The target is an NFACT RNA-binding domain-containing protein from Microbotryomycetes fungi, and the sequence used may represent a single domain. The binding site spans two helical stretches and an acidic loop.

Target sequence: MVLFYTSTALGDDKPVTIYAGKDKFENEELLRYYAERDVWVHVDKLSSPHIYVRLPEGIAWDAMPEKLMIDAGQLVKAGSIQGNKQAVTILFTPASNLKKDGSYATGAVSFHNDRLVKRFRIEERVNAIVTRLGKTKVERQIDHEAEKVERERQEHRKKRDAANKIKNEKLLLARQRKAEAEARDYSRMHAQSDAHDWEQDEWDASRPEGDFDPNEDFM

Starting minibinder, 92 residues: GGDDDDENYILYIEHQVIVRLGREFIKGGDDDDGDNEEFKKAFKEFIKKTKDPDFQLSEVREEKKKLLEKLSKKQQKKFEKKFEKKKKEYEQ

The two are predicted to dock like this:
């Protein structure tokens, strides 16, 4: 069973998934099956839940908005028997920075790179935050391997769609440049047959520079 | 929240600073000459009230005022000086 919470710290239109394993077995599974953008959150030096924040694209793990760090920190503090009773430091690190070992159940954890850990102080529980997050809680049974396969499939499709979009934009630009070049050749042919036209000075002296120029956009 | 999401963030920080400093004052780590049982009691009530699910962060400043009234004028000025300094550090 995995516990899922929803944070609206980034606005109601940008919900952020926060999740935790319900027991020791699930905690060990999540150390193998976290998503690439997941940030692991834990109370420093004390037993606590292992929680994961699934960051939206465009937010670096070390630039999480503080409102989101507050939500995640308050949640993990409230789930720690000792951490709920005292001021704590909350650890944030990419889940990929965790070293897998056999002592995760005791709250002991090691990191591949100790510099990739952000610390955030919480002095006291704000129950309004904990209760708000608790109201969003959903428990689900997760097939971790199936979820991993689906995430990888979606990422492959997204990369393919992005590559196709770039290819189509390049094709469109090439067509515009070709059309512009043909329009300029047509104008030169007319100017050449009417020996006087090039005296008028062209082309762009009388036009608003920025608002216009569909000729060059024809490319 | 409303149009005051930044205001709520500031009030959250103020709450955390009040709690930290209140704990320091109770331990008497500075120049406290004696036991201030009225402050200790008021601080315990402050903590209890701010944990109430219906407590709004907009109430933090009024509750701070009530808490500090249990300190001497000298201690109030010391608390306020430390409060402003620590508040700036917390926003980092």
């Amino acid at each position: 069973m995995v516990l899922f919470y929803t944070s609206t710290a980034l606005g109601d239109d940008k919900p952020v998934t926060i999740y935790a394993g319900k027991d020791k077995f699930e905690n060990e599974e999540l150390l193998r099956y976290y998503a690439e953008r997941d940030v692991w959150v834990h109370v420093d030096k004390l037993s606590s839940p292992h929680i994961y924040v699934r960051l939206p694209e465009g937010i670096a793990w070390d630039a999480m908005p503080e409102k989101l760090m507050i939500d995640a920190g308050q949640l993990v503090k409230a789930g720690s028997i000792q951490g709920n009773k005292q001021a704590v430091t909350i650890l944030f690190t990419p889940a990929s920075n965790l070293k897998k070992d056999g002592s995760y159940a005791t709250g002991a954890v090691s990191f591949h790179n100790d510099r990739l850990v952000k610390r955030f102080r919480i002095e006291e529980r704000v129950n309004a935050i904990v209760t708000r997050l608790g109201k969003t809680k959903v428990e689900r049974q997760i097939d971790h391997e199936a979820e991993k396969v689906e995430r990888e499939r979606q990422e492959h499709r997204k990369k393919r769609d992005a590559a196709n979009k770039i290819k189509n934009e390049k094709l469109l630009l090439a067509r515009q440049r070709k059309a512009e070049a043909e329009a300029r050749d047509y104008s030169r042919m007319h100017a050449q047959s009417d020996a006087h036209d090039w005296e008028q000075d062209e082309w762009d002296a009388s036009r608003p520079e920025g608002d216009f120029d569909p000729n060059e956009d024809f490319m | 929240g409303g149009d005051d999401d930044d205001e709520n963030y500031i009030l959250y920080i103020e709450h955390q600073v009040i709690v930290r400093l209140g704990r320091e004052f109770i331990k008497g780590g500075d120049d406290d000459d004696g036991d201030n049982e009225e402050f200790k009691k008021a601080f315990k009530e402050f903590i209890k009230k701010t944990k109430d699910p219906d407590f709004q962060l907009s109430e933090v400043r009024e509750e701070k005022k009530k808490l500090l009234e249990k300190l001497s004028k000298k201690q109030q000025k010391k608390f306020e000086k430390k409060f402003e300094k620590k508040k700036k550090e917390y926003e980092q």

The binder's first helix supplied most of the starting interface. Its D6, Y9 and Y12 faced the target's helical residues E66, K67, I70, Q74 and I129, while its H15, Q16, V19, R20 and R23 gathered around the target's loop glutamates, E123 and E124. All structures and binding outcomes here were predicted, not measured. Each round edited the best design so far, called the baseline.

Round 1 made the edit H15->F in the first helix, where the histidine rested against target E124. Predicted affinity improved over the starting design. The phenylalanine kept that contact and reached target V126, as did binder L57, suggesting that a more hydrophobic ring helped cover the valine. This design became the baseline.

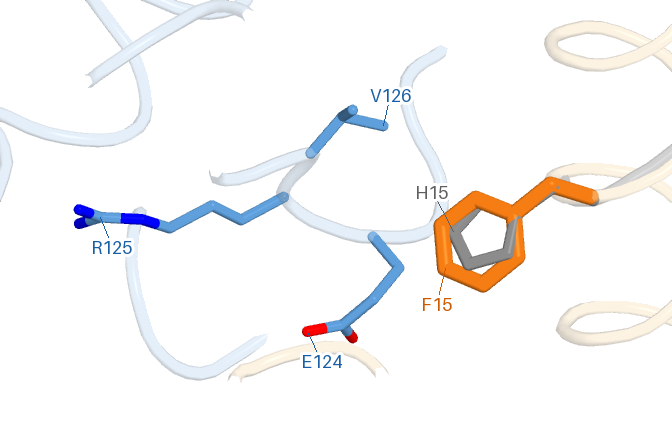
H15->F beside target E124, R125 and V126, with the old side chain gray, the new one orange and target residues blue. Here and below, any dashes link polar atoms that lie close in one sampled model; the text follows the consensus of the predictions, so the two can differ.

Round 2 tried Y12->L. This first-helix tyrosine lay against target I70, V126 and I129 and hydrogen-bonded to target Q74. Our model estimated that the edit greatly diminished binding. It could not place the binder reliably, so there were no new contacts to explain why leucine fared so poorly at a largely hydrophobic patch. Y12 stayed.

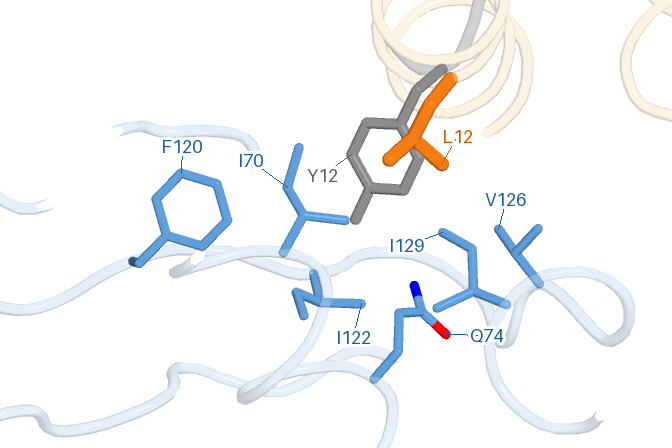
Y12->L among target I70, Q74, V126 and I129.

Round 3 combined N8->L with the reversal F15->H. In the first helix, N8 had no stable partner, while F15 touched target E124 and V126. According to the prediction, the pair made the binder better at holding the target. L8 grazed target A128, I129 and R132, binder D5 formed a salt bridge with that arginine, and binder Y9 moved from target E66 toward target A9. H15 lost the contact with target V126.

This new baseline differed from the start only by L8, which isolated leucine's benefit over asparagine. A nonpolar, helix-favoring side chain probably helped seat its neighbors.

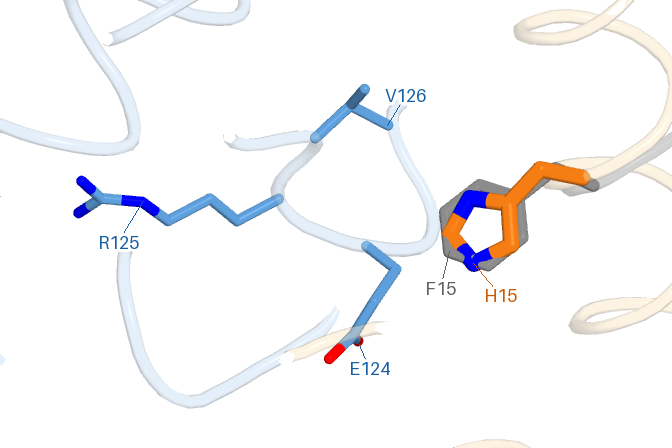
F15->H beside target E124, R125 and V126.

Round 4 paired I47->M in the second helix with Q56->K in the following loop. I47 only brushed target E124, and Q56 made no lasting contact. As a result of the edits, predicted affinity was gained. M47 settled against target E124, binder E91 met target E66, and K56 stayed free. Methionine's longer reach may have helped, as may extra positive charge near an acidic site, but their effects were not separated. Both were carried forward.

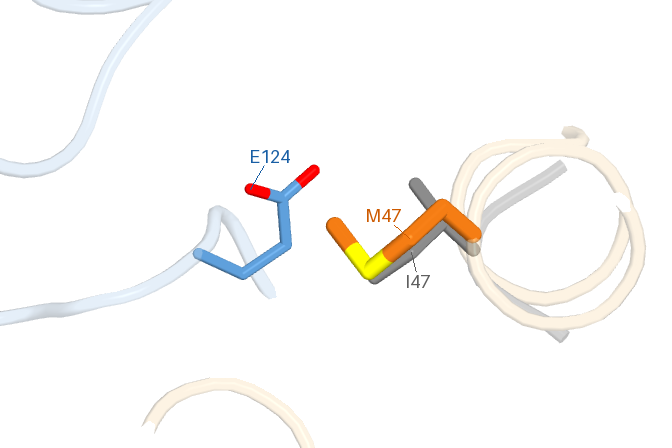
I47->M beside target E124.

Round 5 tested G1->Q at the N-terminus and R20->K in the first helix. G1 skimmed target G11, and R20 leaned on target E123. Predicted affinity showed no real departure from the baseline. Q1 grazed target D12, and K20 formed a salt bridge with target E123. One long, positive side chain apparently stood in for another. Neither edit was kept.

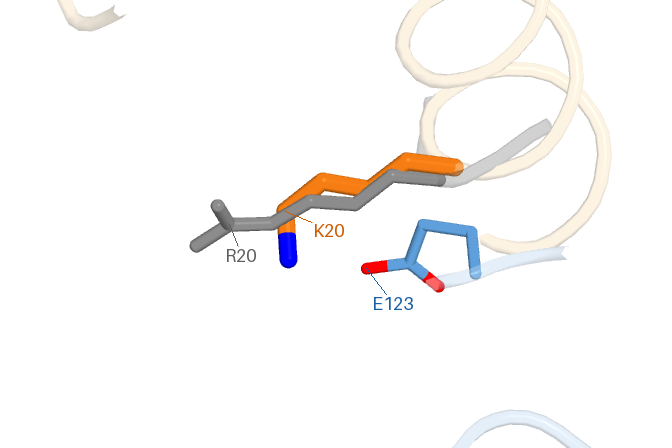
R20->K beside target E123.

Round 6 made Y12->V and Q92->R. Y12 covered target I70, V126 and I129 and bonded to target Q74, while the C-terminal Q92 had no steady partner. Our model estimated that binding was essentially unchanged. V12 lost target Q74 but kept the hydrophobic contacts, binder L8, Y9 and I13 closed in on the same patch, and R92 brushed target E66.

Repacking may have compensated for the smaller side chain. Tyrosine was therefore not indispensable, although the contrast with leucine, tried on an earlier baseline, remained unexplained. The baseline stood.

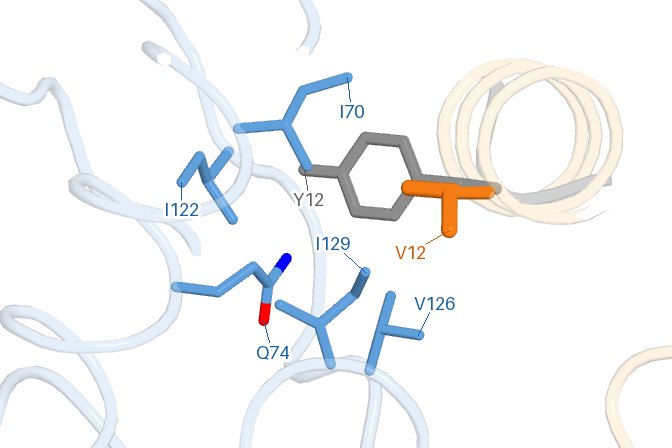
Y12->V among target I70, Q74, V126 and I129.

Round 7 introduced D6->N and I13->L in the first helix. D6 formed a salt bridge with target K67, and I13 lightly touched target E66. According to the prediction, the binder became worse at holding the target. N6 offered the lysine only a hydrogen bond, L13 lost contact, and binder Y90 and E91 left target E66. Losing the charge pair was a plausible cause, though the leucine could have contributed. Both edits were dropped.

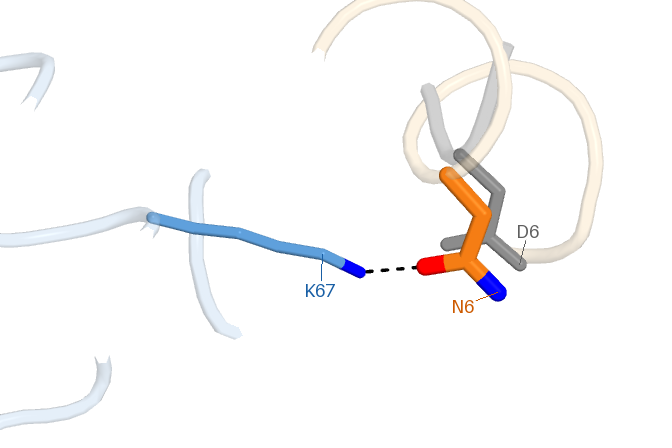
D6->N beside target K67.

Round 8 tried Y90->L in the binder's C-terminal tail, where the tyrosine lay against target E66. As a result, predicted affinity fell. L90 scarcely reached that glutamate, and binder E91 lost both its packing and its backbone hydrogen bond there. The broad ring may have helped hold the tail in place, and it was retained.

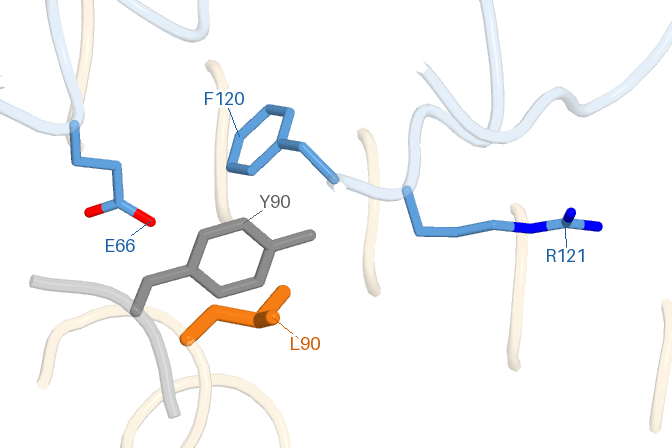
Y90->L near target E66, F120 and R121.

Round 9 made L57->M in the third helix, where the leucine touched target V126. Predicted affinity stayed level with the baseline. Methionine made the same contact, suggesting that either nonpolar side chain could cover the valine. L57 remained.

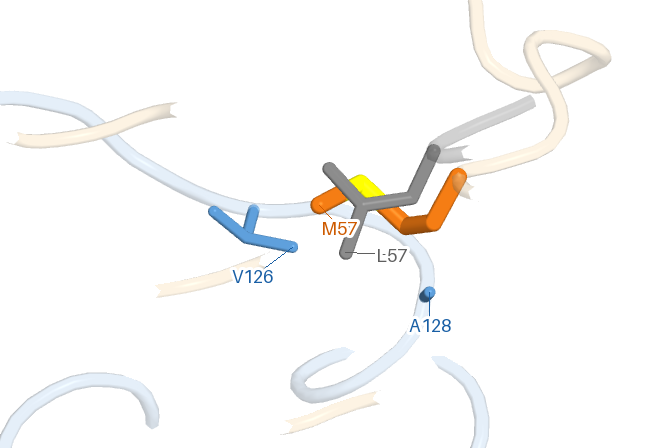
L57->M near target V126 and A128.

Round 10 edited both ends of the binder with G1->Q and Q92->G. G1 had a glancing contact with target G11, and Q92 had none that lasted. Our model estimated that the pair did not appreciably change binding. Q1 was free and G92 only skimmed target E66, so the terminal residues seemed to contribute little. Neither edit was adopted.

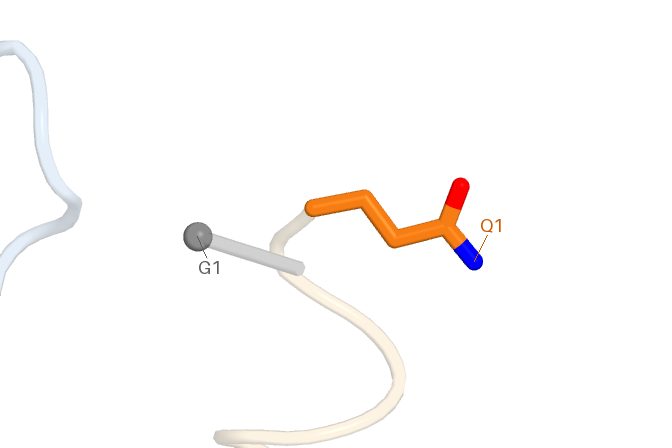
G1->Q, with the old binder laid onto the new pose and no target residue close enough to draw.

Round 11 combined Y9->Q with Y90->R. In the first helix, Y9 nestled among target A9, K67 and I70 and hydrogen-bonded to target D71 and R132, while Y90 rested on target E66. The prediction made this binder worse at holding the target. Q9 touched only target K67, and binder D5 lost its salt bridge to target R132. R90 paired with target E66 and reached target F120, but those gains apparently could not offset the losses. The baseline was unchanged.

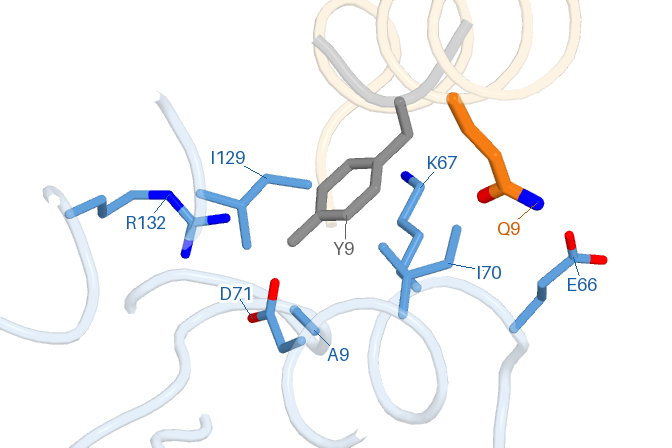
Y9->Q among target A9, K67, I70, D71 and R132.

Round 12 tested Y9->F and L57->D. Y9 bonded to target D71 and R132, and L57 covered target V126. With these edits, much predicted affinity was lost. The binder shifted, F9 lay against target E66 and I70 without hydrogen bonds, D57 found no partner, and the salt bridges from binder D5 and D6 disappeared. Removing the hydroxyl and placing a charge beside a valine could each have been costly. Both edits were discarded.

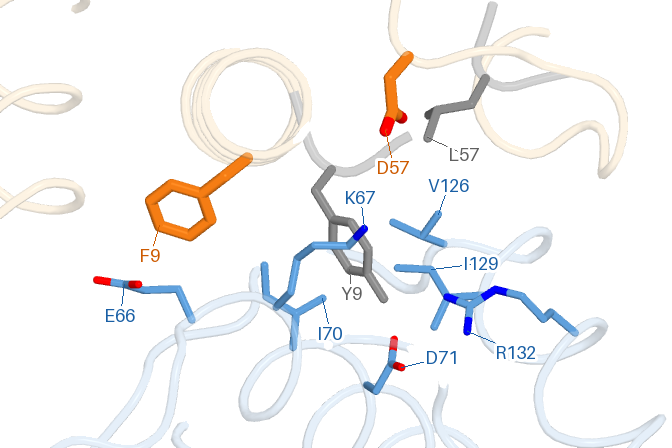
Y9->F and L57->D with target E66, I70, D71, V126 and R132.

Round 13 paired G1->Q with the reversal L8->N. G1 grazed target G11, and L8 lightly touched target A128, I129 and R132. Predicted affinity declined steeply from the baseline. Neither new residue held a contact, binder D5 lost its bridge to target R132, and binder Y9 traded its hydrogen bond with target D71 for one with target E66.

Because G1->Q had appeared in neutral rounds, position 8 was the likelier cause. As in round 3, a residue with faint contacts of its own seemed to position its neighbors. The baseline was kept.

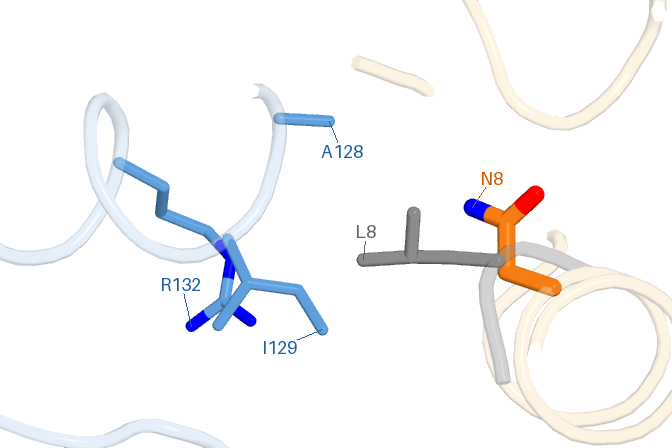
L8->N near target A128, I129 and R132.

Round 14 made L8->Q and Y12->H. L8 skirted target A128, I129 and R132, while Y12 sat on target I70, Q74, V126 and I129. Our model estimated that binding was sharply diminished. Yet H12 kept the tyrosine's contacts, and Q8 added a hydrogen bond to target R132. Elsewhere, binder D5 lost its bridge to that arginine and binder E91 left target E66. Burying more polar groups on a hydrophobic patch may have cost more than the new bond returned. Neither edit was kept.

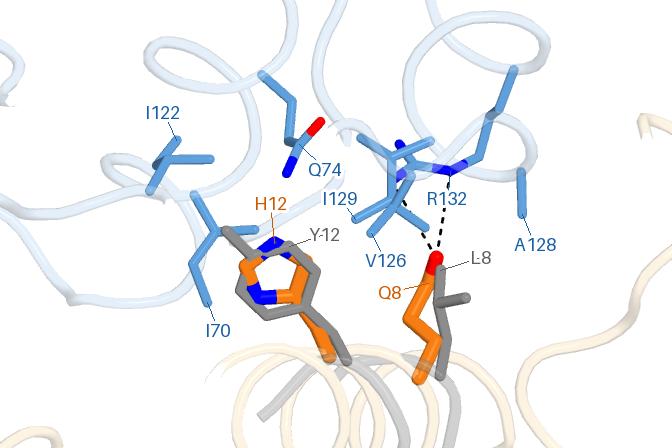
Y12->H and L8->Q with target I70, Q74, V126, I129 and R132.

Round 15 tried L8->F and Q16->N. L8 bordered target A128, I129 and R132, and Q16, farther along the first helix, hydrogen-bonded to the backbone of target E123 and E124. According to the prediction, the binder became far worse at holding the target. No dependable arrangement emerged to show why. Phenylalanine may have been too bulky, or asparagine too short to reach the backbone. Both were set aside.

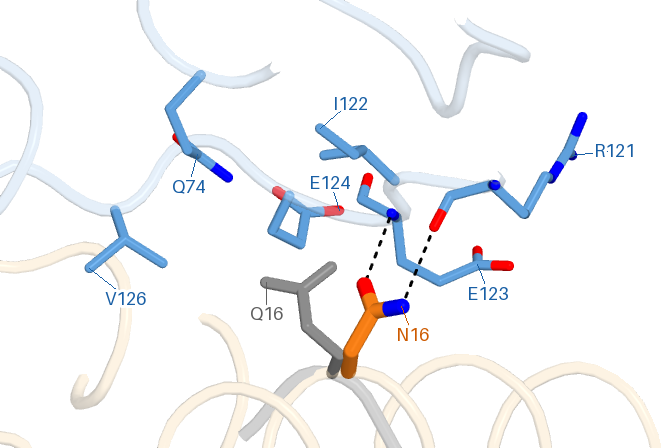
Q16->N near target I122, E123, E124 and V126.

Round 16 introduced Y9->R and E91->K. Y9 linked target D71 and R132, while E91 in the tail touched target E66 and bonded to it through the binder's backbone. The result was a large loss of predicted affinity. R9 formed a salt bridge with target E66, K91 lost contact, and binder D5 switched from target R132 to target K67. The new charge pairs seemed a poor substitute for the tyrosine's network, although the tail edit may have shared the blame. The baseline stood.

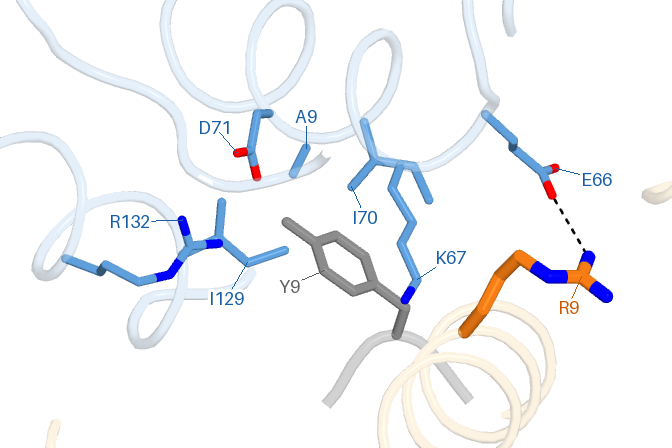
Y9->R among target E66, K67, D71 and R132.

Round 17 made D52->N in the loop after the second helix, where the aspartate just reached target N127. Predicted affinity was about the same as the baseline's. N52 made the same faint contact, suggesting that charge mattered little at this edge of the interface. D52 stayed.

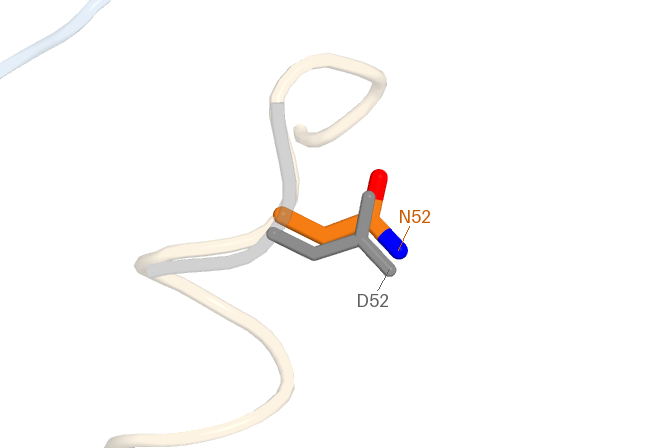
D52->N, with no target residue close enough to draw.

Round 18 tested Y9->F alone. The tyrosine lay against target A9, K67 and I70 and hydrogen-bonded to target D71 and R132. Our model estimated that the edit greatly diminished binding. F9 touched only target E66 and I70, and salt bridges were lost between binder D5 and target R132 and between binder R23 and target E123. Since phenylalanine lacks only the hydroxyl, that group probably anchored the ring and helped align the helix. Y9 was retained.

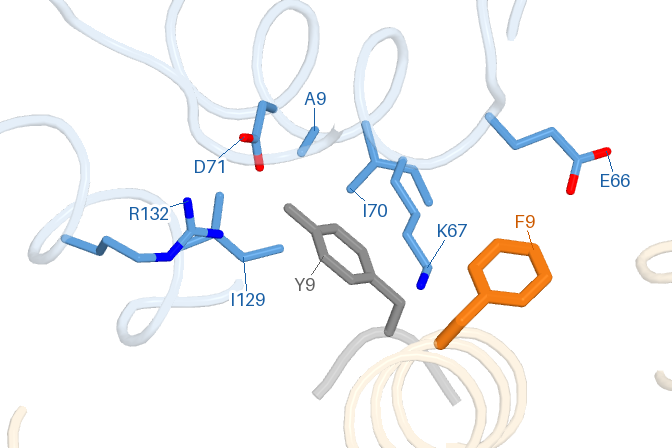
Y9->F among target E66, I70, D71 and R132.

The best design overall came from round 4 and carried N8->L, I47->M and Q56->K. It was predicted to bind far better than the start, with a confidently modelled interface.

Final sequence: GGDDDDELYILYIEHQVIVRLGREFIKGGDDDDGDNEEFKKAFKEFMKKTKDPDFKLSEVREEKKKLLEKLSKKQQKKFEKKFEKKKKEYEQ

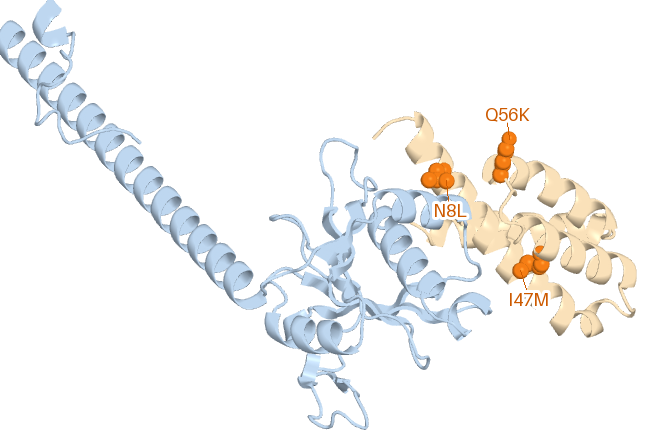
The final complex, with the target pale blue, the binder pale orange and the side chains changed by N8->L, I47->M and Q56->K as orange spheres.

Against this target, the predictions favor a helix that covers the hydrophobic patch of target I70, V126 and I129 and is secured by polar contacts on either side. The clearest preferences are tyrosine at binder position 9, bonding to target D71 and R132, and leucine at position 8. Binder position 12 suits tyrosine, with valine tolerated in the one pairing tried. Nearby, binder D5 and D6 complement target R132 and K67.

At the target's E123 and E124, the favored design uses binder Q16 to bond to the backbone, R23 and K51 to supply positive charge, and H15, V19, R20 and M47 to pack, although several of these were never varied. The predictions also favor leucine or methionine at binder position 57, and Y90 in the tail beside target E66, while the terminal residues and position 52 appear permissive. They argue against replacing binder Y9, even with phenylalanine, and against leucine at positions 12 or 90. With less certainty, because the edits came in pairs, they discourage polar or bulky residues at binder position 8, histidine at 12, aspartate at 57, lysine at 91, neutralizing D6 and shortening Q16.